Shaping a nanobody against a bacterial DUF882 protein

A phenylalanine sits on one of this target's helices, offering a broad, greasy ring at a site otherwise rich in polar side chains. The target is a bacterial DUF882 domain-containing protein, and our binder is a nanobody.

The target sequence: MELFDAEKICRRNFLKICLFGGAAMALPVDALAKAVKKKTSREKILTLYNPNTGEYLKDIAFWKNGSYLTPEIKEINRFCRDFRNDEVTSIDKKLLDMLYDIHQKFPSKNSKIILVSAYRSPETNTFLRKTGHRVAKRSYHMEGKAFDVRIEGVSLANLRKVALRYGRGGVGYYPRSGFVHIDTGPVRSW

The starting nanobody: QVKLQQSGGGLVQPGGSLRLSCAASESISNLVIMGWYRQAPGNQRELVATIFSDGSTKYADSVKGRFTISRDNAKNTVYLQMNNLEPGDTAVYYCNLLKLLSPGDWKRYWGQGTQVTVSS

The predicted pose of the binder on its target:
């Protein structure tokens, strides 16, 4: 058993010291185990709504105790599919972490995240470019590395501010369209 | 408002064929994506086939090679040719039109639904 700050110290001598000389007699083993267990018993949970499909993922845990959860990641990948042709891609796990970390900065940590746009297939991107809209030939949406989101009960201005402060990718502000763009590309904003 | 009028469907034996039609009340030449969805009892509605205004298509794996989506712009109509039908194809089939109104702003329209039943 290798616990607490003494994980390093106790790794060599912890069981012997803790058992031997009462070196940890002021620290009951049960209390230390609970502290370690509590500290490592973490989940990253999202509640997502997709207005383009009407689909809802409530309390989906995609990461637990240091590991990404493959079944839940697959479910999120399908949820984030291009709603126009059902094409699925692997969503960048760093993007999921980013969305989670940004969401946790707000008081309503379990509030619904409105996923306005996620994966954009090459077919959809080609279609959009043909419609006269100014659409980049390549986009982080096409790589599963971007989300357009809003958060229930959070103003777009505040969401933008927190995303900018997070500072781990691109942040785009689209108040007329009702969302903030985040991606795992270079740090930049617009 | 776009209206979608479906026709076709019915009861067929396994291995049989049906053709579904969906006529739109406006042009389908630009700014639209047409598709067919289906919903069996107790299941979510699922995409069967889609066709973009440039003619590119996408099929669900379960129907690839058996179903063909096509369009006739002059009649503002999309078709679903369903061959070698299986009992698992039994569902209500819905025509879908997805219209781009502005960047990031899509409007979805549904047909009334058409029952397809495959049973011996």
């Amino acid at each position: 058993m290798e616990l607490f700050d003494a994980e390093k110290i106790c790794r060599r001598n912890f069981l012997k010291i803790c058992l031997f000389g009462g070196a940890a007699m002021a620290l009951p083993v049960d209390a230390l185990a609970k502290a370690v267990k509590k500290k490592t018993s973490r989940e990253k949970i999202l509640t997502l709504y997709n207005p383009n499909t009407g689909e809802y993922l409530k309390d989906i845990a995609f990461w637990k105790n240091g590991s990404y959860l493959t079944p839940e990641i697959k479910e999120i990948n399908r949820f984030c599919r291009d709603f126009r042709n059902d094409e699925v891609t692997s969503i960048d796990k760093k993007l999921l972490d980013m969305l989670y970390d940004i969401h946790q900065k707000f008081p309503s940590k379990n509030s619904k995240i409105i996923l306005v746009s996620a994966y954009r297939s090459p077919e959809t991107n080609t279609f959009l470019r043909k419609t006269g809209h100014r659409v980049a030939k390549r986009s982080y949406h096409m790589e599963g590395k971007a989300f357009d989101v809003r958060i229930e009960g959070v103003s777009l201005a505040n969401l933008r501010k927190v995303a900018l402060r997070y500072g781990r990718g691109g942040v785009g502000y689209y108040p007329r369209s009702g969302f903030v763009h985040i991606d795992t590309g270079p740090v930049r904003s617009w | 408002q776009v209206k979608l009028q479906q026709s076709g469907g019915g009861l067929v034996q396994p291995g049989g064929s049906l053709r579904l039609s969906c006529a739109a009340s406006e042009s389908i030449s630009n700014l639209v994506i047409m598709g067919w969805y289906r919903q069996a009892p107790g299941n979510q509605r699922e995409l069967v086939a889609t066709i973009f205004s440039d003619g590119s298509t996408k099929y669900a794996d379960s129907v690839k090679g058996r179903f063909t989506i096509s369009r006739d712009n002059a009649k503002n109509t999309v078709y679903l040719q369903m061959n070698n039908l299986e009992p698992g194809d039994t569902a209500v089939y819905y025509c879908n039109l997805l219209k781009l109104l502005s960047p990031g702003d899509w409007k979805r329209y549904w047909g009334q639904g058409t029952q397809v039943t495959v049973s011996s």

That phenylalanine is target F127, and the binder also meets a target loop running from F83 to E87. Numbering is sequential along each chain, with no antibody scheme. Every structure and binding effect here is a computer prediction, never a measurement. All mutations are in the binder, and each mutant is compared with the parent sequence, the best design so far.

We begin with V32L in CDR1 and W106V in CDR3, which come out far behind in the prediction. No reliable pose emerges. V32 only grazes target F127, but W106 lies against target F83, R84, F127 and L128, a spread that valine probably cannot cover.

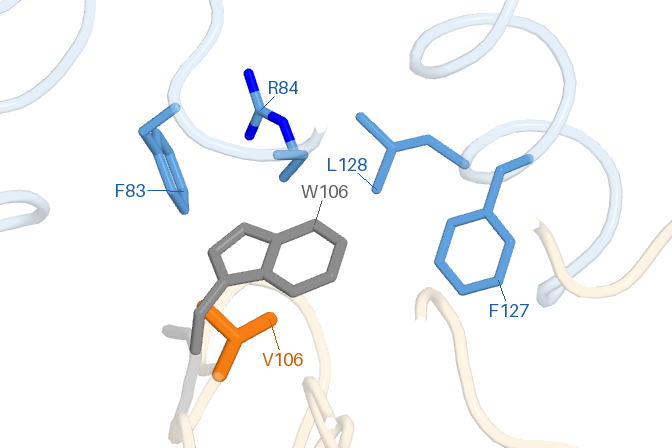
W106V laid onto the parent's pose near target F83, R84, F127 and L128, with the old side chain gray, the new one orange and the target blue. Each close-up shows one of several predicted models, with close polar atoms joined by dashes; only those that persist from model to model count as bonds in the text.

L31F with T50I, in CDR2, ranks lower. Position 31 loses its hold on target T131, while isoleucine meets target N85 as threonine did. Target F127 trades binder W106 for V32 and D54, so the cost may lie in that rearrangement.

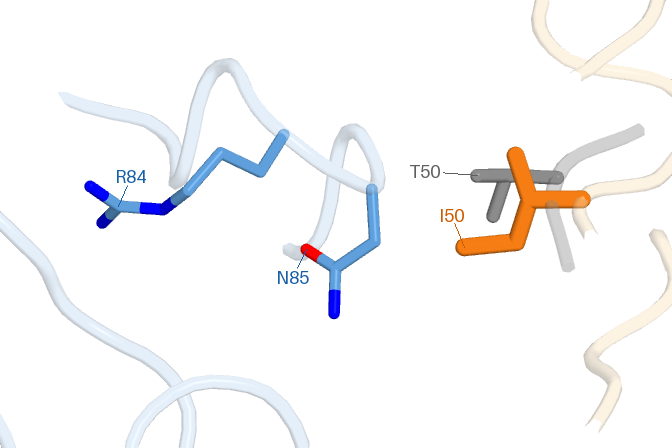
T50I beside target R84 and N85.

Pairing L31F with F52V is predicted to be strongly deleterious, and the binder finds no convincing placement. In the parent, CDR2's F52 spans target N85, E123, T124 and F127. Valine plausibly leaves a gap, though L31F may contribute.

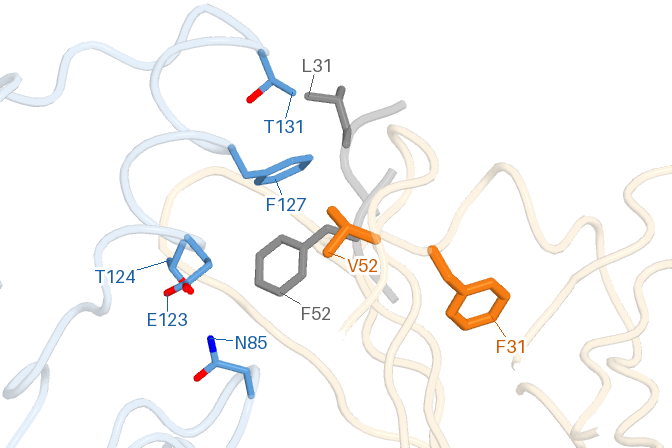
F52V and L31F with target N85, E123, T124, F127 and T131.

The mutant carrying L31Y, I33T, L98I and R108T is far inferior by the score. Its pose is uncertain too. It disturbs I33 against target R84 and F127, L98 against target F83 and R84, and R108's hydrogen bond to the target's F83 backbone, so we cannot single out a cause.

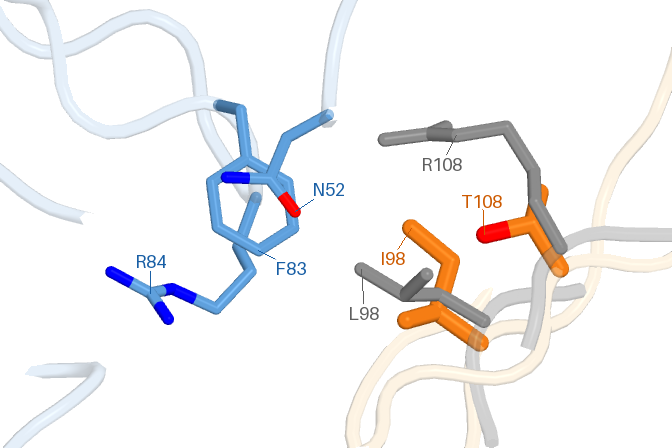
L98I and R108T laid onto the parent's pose near target N52, F83 and R84.

L31K with F52Y comes out ahead in the prediction and becomes the parent sequence. Lysine keeps the contact with target T131. Tyrosine keeps a ring against target F127 and adds hydrogen bonds to target N85 and T124, while binder K58 gains a salt bridge to target E123. A hydroxyl seems well suited to these polar neighbors, although the two mutations are not tested separately.

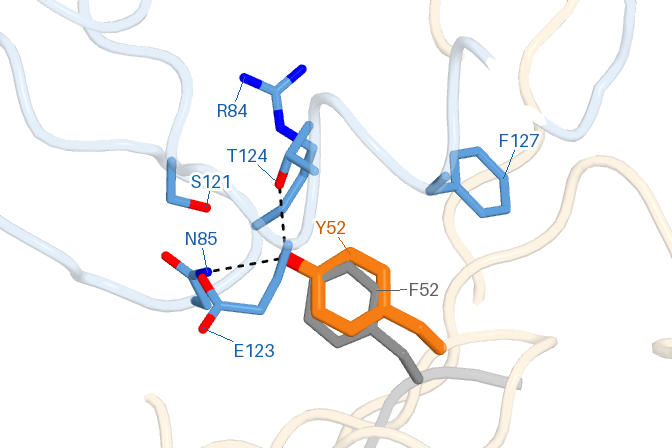
F52Y among target R84, N85, E123, T124 and F127.

K31M, I33L, T50G and L98D together rank much lower. There is no trustworthy pose to inspect. Glycine removes the threonine side chain that meets target N85, and aspartate puts a charge where leucine touches target F83; either could be costly.

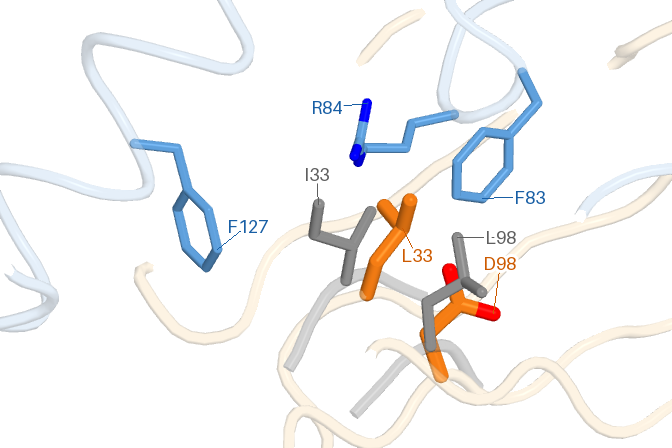
I33L and L98D near target F83, R84 and F127.

Two CDR3 mutations, S102A and D105M, are predicted to be beneficial, and we carry both forward. Alanine gives up a faint touch on target H133, and methionine just brushes target N52, where aspartate had no steady partner. The gain may be indirect, since binder G104 and W106 now hydrogen-bond to target N52 through their backbones.

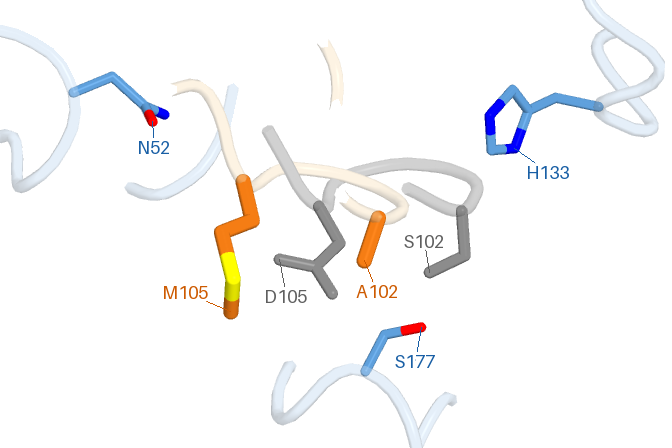
S102A and D105M near target N52, H133 and S177.

The combination I28L, L101V, G104L and W106F is superior by the score and takes over as the parent sequence. Positions 28 and 101 make no lasting target contact, before or after. L104 keeps its backbone bond and reaches target V116, L128, D148 and F179, while F106 still covers target F83, R84 and F127. Binder M105 also settles against target P51 and N52. Filling a largely hydrophobic patch from position 104 is the likeliest explanation, though it is not isolated.

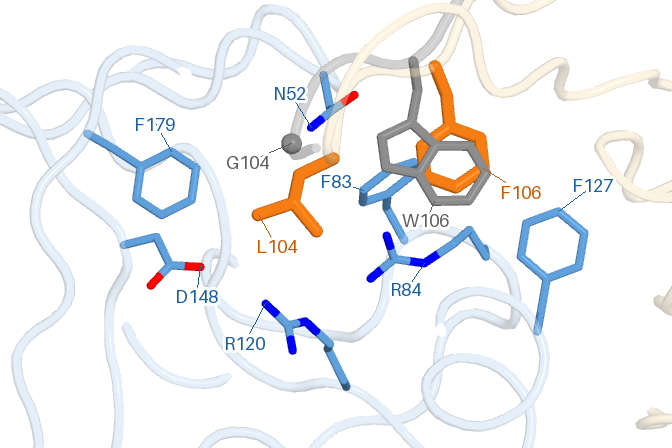
W106F and G104L with target N52, F83, R84, F127, D148 and F179.

With D54S and F106T, the design comes out behind in the prediction. Serine drops the salt bridge to target K130. Threonine adds a hydrogen bond to target N52 but abandons target F83, R84 and F127, apparently a poor exchange for a ring.

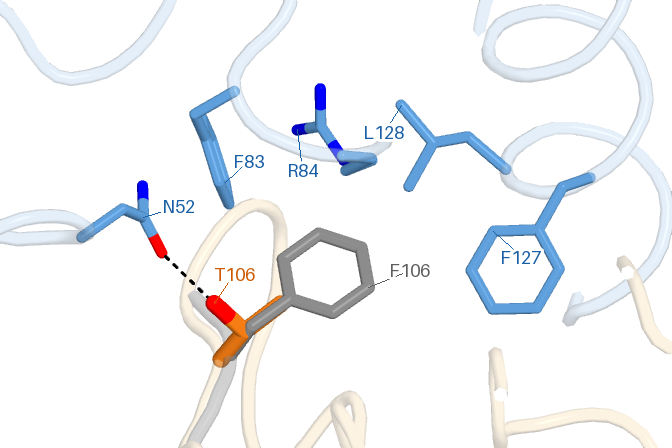
F106T near target N52, F83, R84 and F127.

Y52F, A102S, L104D and M105D are jointly predicted to be deleterious. Position 52 loses its hydrogen bonds, and position 105 lets go of target P51 and N52. D104 forfeits most of leucine's contacts and sits close to target D148, where the like charges should repel.

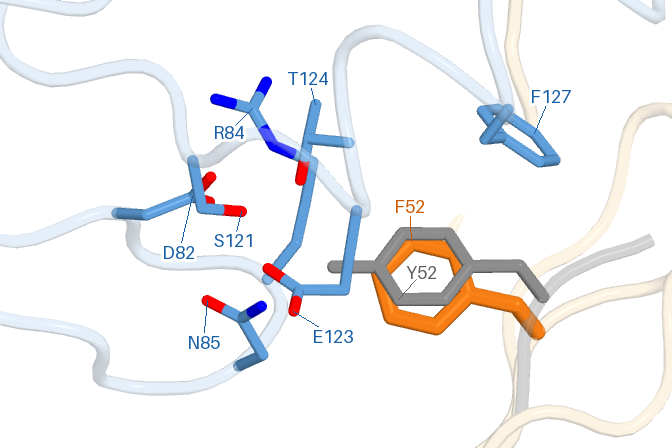
Y52F among target R84, N85, E123, T124 and F127.

A much lower rank goes to the mutant with Y52V, P103M, F106W and R108K. Methionine adds target Y174, tryptophan retains the ring's contacts, and position 108 stays marginal. Valine, however, reaches only target F127, and binder T50 detaches from target R84 and N85. That points toward position 52 as the main loss.

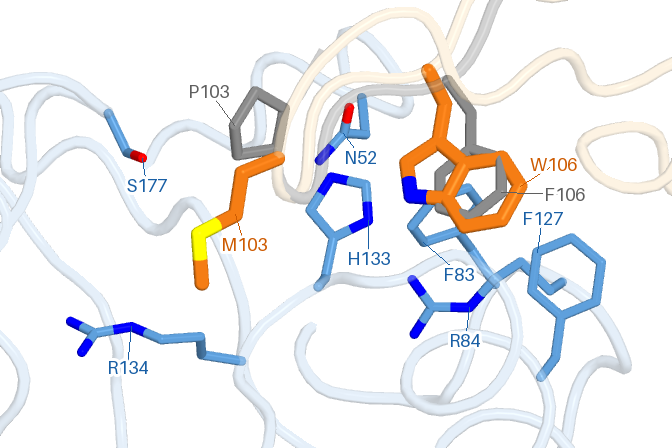
F106W and P103M with target N52, F83, R84, F127, H133 and S177.

L98I plus F106E is inferior by the score. Isoleucine preserves leucine's contacts. Glutamate forms a salt bridge with target R84, but leaves target F83 and F127, and positions 104 and 106 both lose their backbone bonds to target N52. Charge pairing seems not to replace an aromatic here.

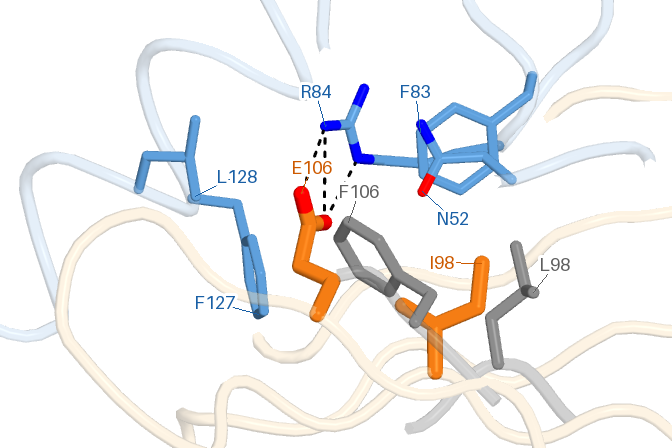
F106E and L98I near target N52, F83, R84 and F127.

S29N and D54N are predicted to be neutral, so the parent sequence stays. Position 29 remains without a steady partner, and N54 swaps the salt bridge with target K130 for a glancing touch on target T126. That bridge appears dispensable, which suggests F106T was the costlier partner of D54S.

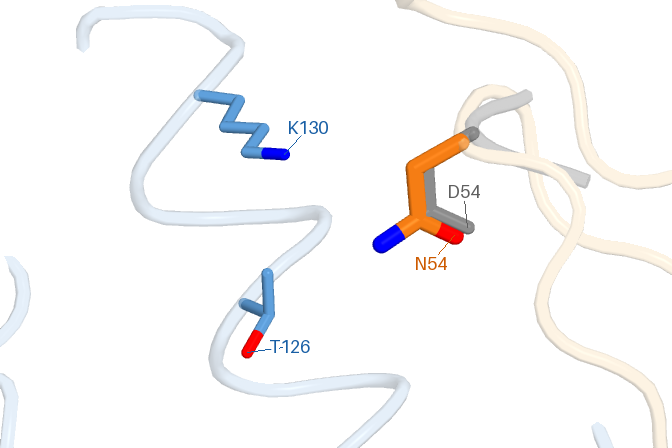
D54N beside target T126 and K130.

F106P with R108K falls far behind in the prediction. The complex cannot be modelled with confidence. R108 hardly reaches target F83, so suspicion rests on proline, which lacks both the aromatic ring and the backbone NH that could bond to target N52.

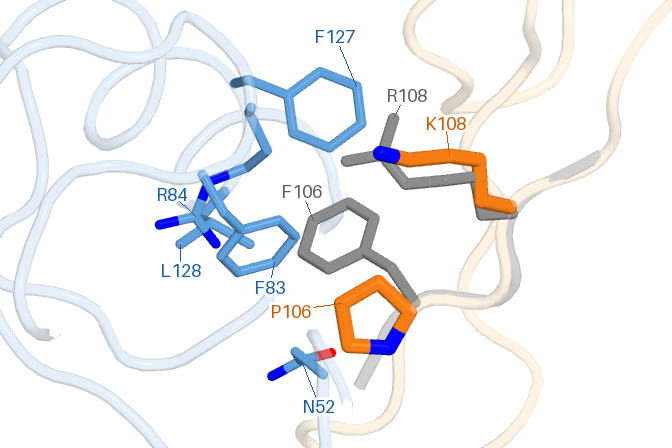
F106P and R108K laid onto the parent's pose near target N52, F83, R84 and F127.

K31F, V32W, I33M and M105H rank far lower. The pose shifts, with W32 against target N85, E123, T124 and F127, the surface binder Y52 covers in the parent. M33 leaves target R84 and F127 for N85, while F31 and H105 have no stable partners. The bulky tryptophan may be pushing the binder out of register.

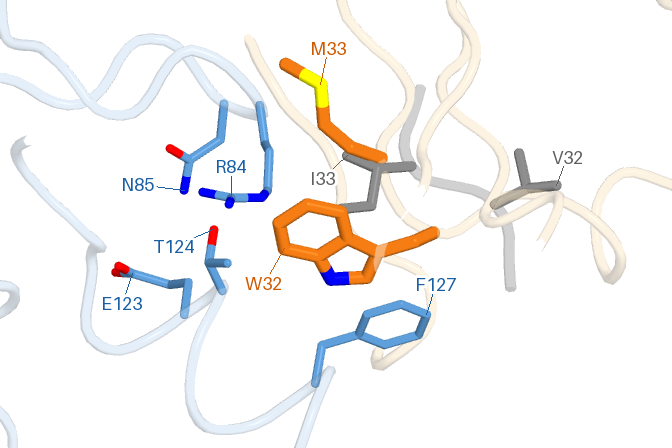
V32W and I33M, with the old binder laid onto the new pose, near target R84, N85, E123, T124 and F127.

The best design overall carries I28L, L31K, F52Y, L101V, S102A, G104L, D105M and W106F. It ranks far higher than the start, with a confidently predicted interface.

Its sequence: QVKLQQSGGGLVQPGGSLRLSCAASESLSNKVIMGWYRQAPGNQRELVATIYSDGSTKYADSVKGRFTISRDNAKNTVYLQMNNLEPGDTAVYYCNLLKLVAPLMFKRYWGQGTQVTVSS

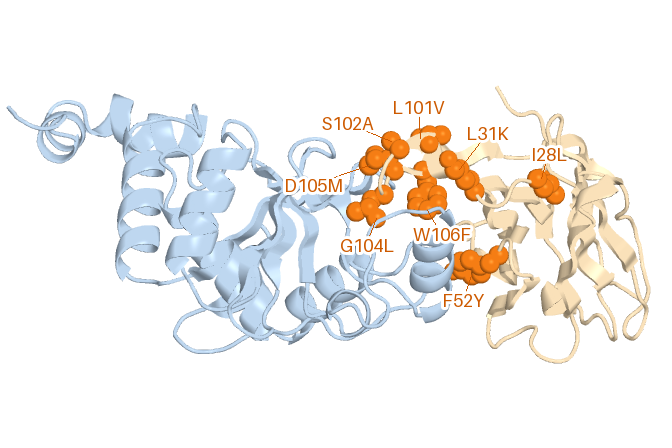
The final complex, with the target pale blue, the binder pale orange and side chains that differ from the start as orange spheres.

So what does this target want? The predictions favor aromatics at binder positions 52 and 106, both touching target F127: tyrosine at 52, to hydrogen-bond with target N85 and T124, and phenylalanine or tryptophan at 106, to cover target F83 and R84. They favor leucine at 104, against target V116, L128 and F179, methionine at 105, and a CDR3 backbone able to bond with target N52. Binder I33, T50 and L98 support the contact with the target's F83 to E87 loop, and K58 pairs with target E87 and E123.

The predictions disfavor small or charged replacements for either ring, proline at 106, an acid facing target D148, and aromatics at 31 or 32. Each of those warnings comes from mutants with several mutations, so each remains an inference.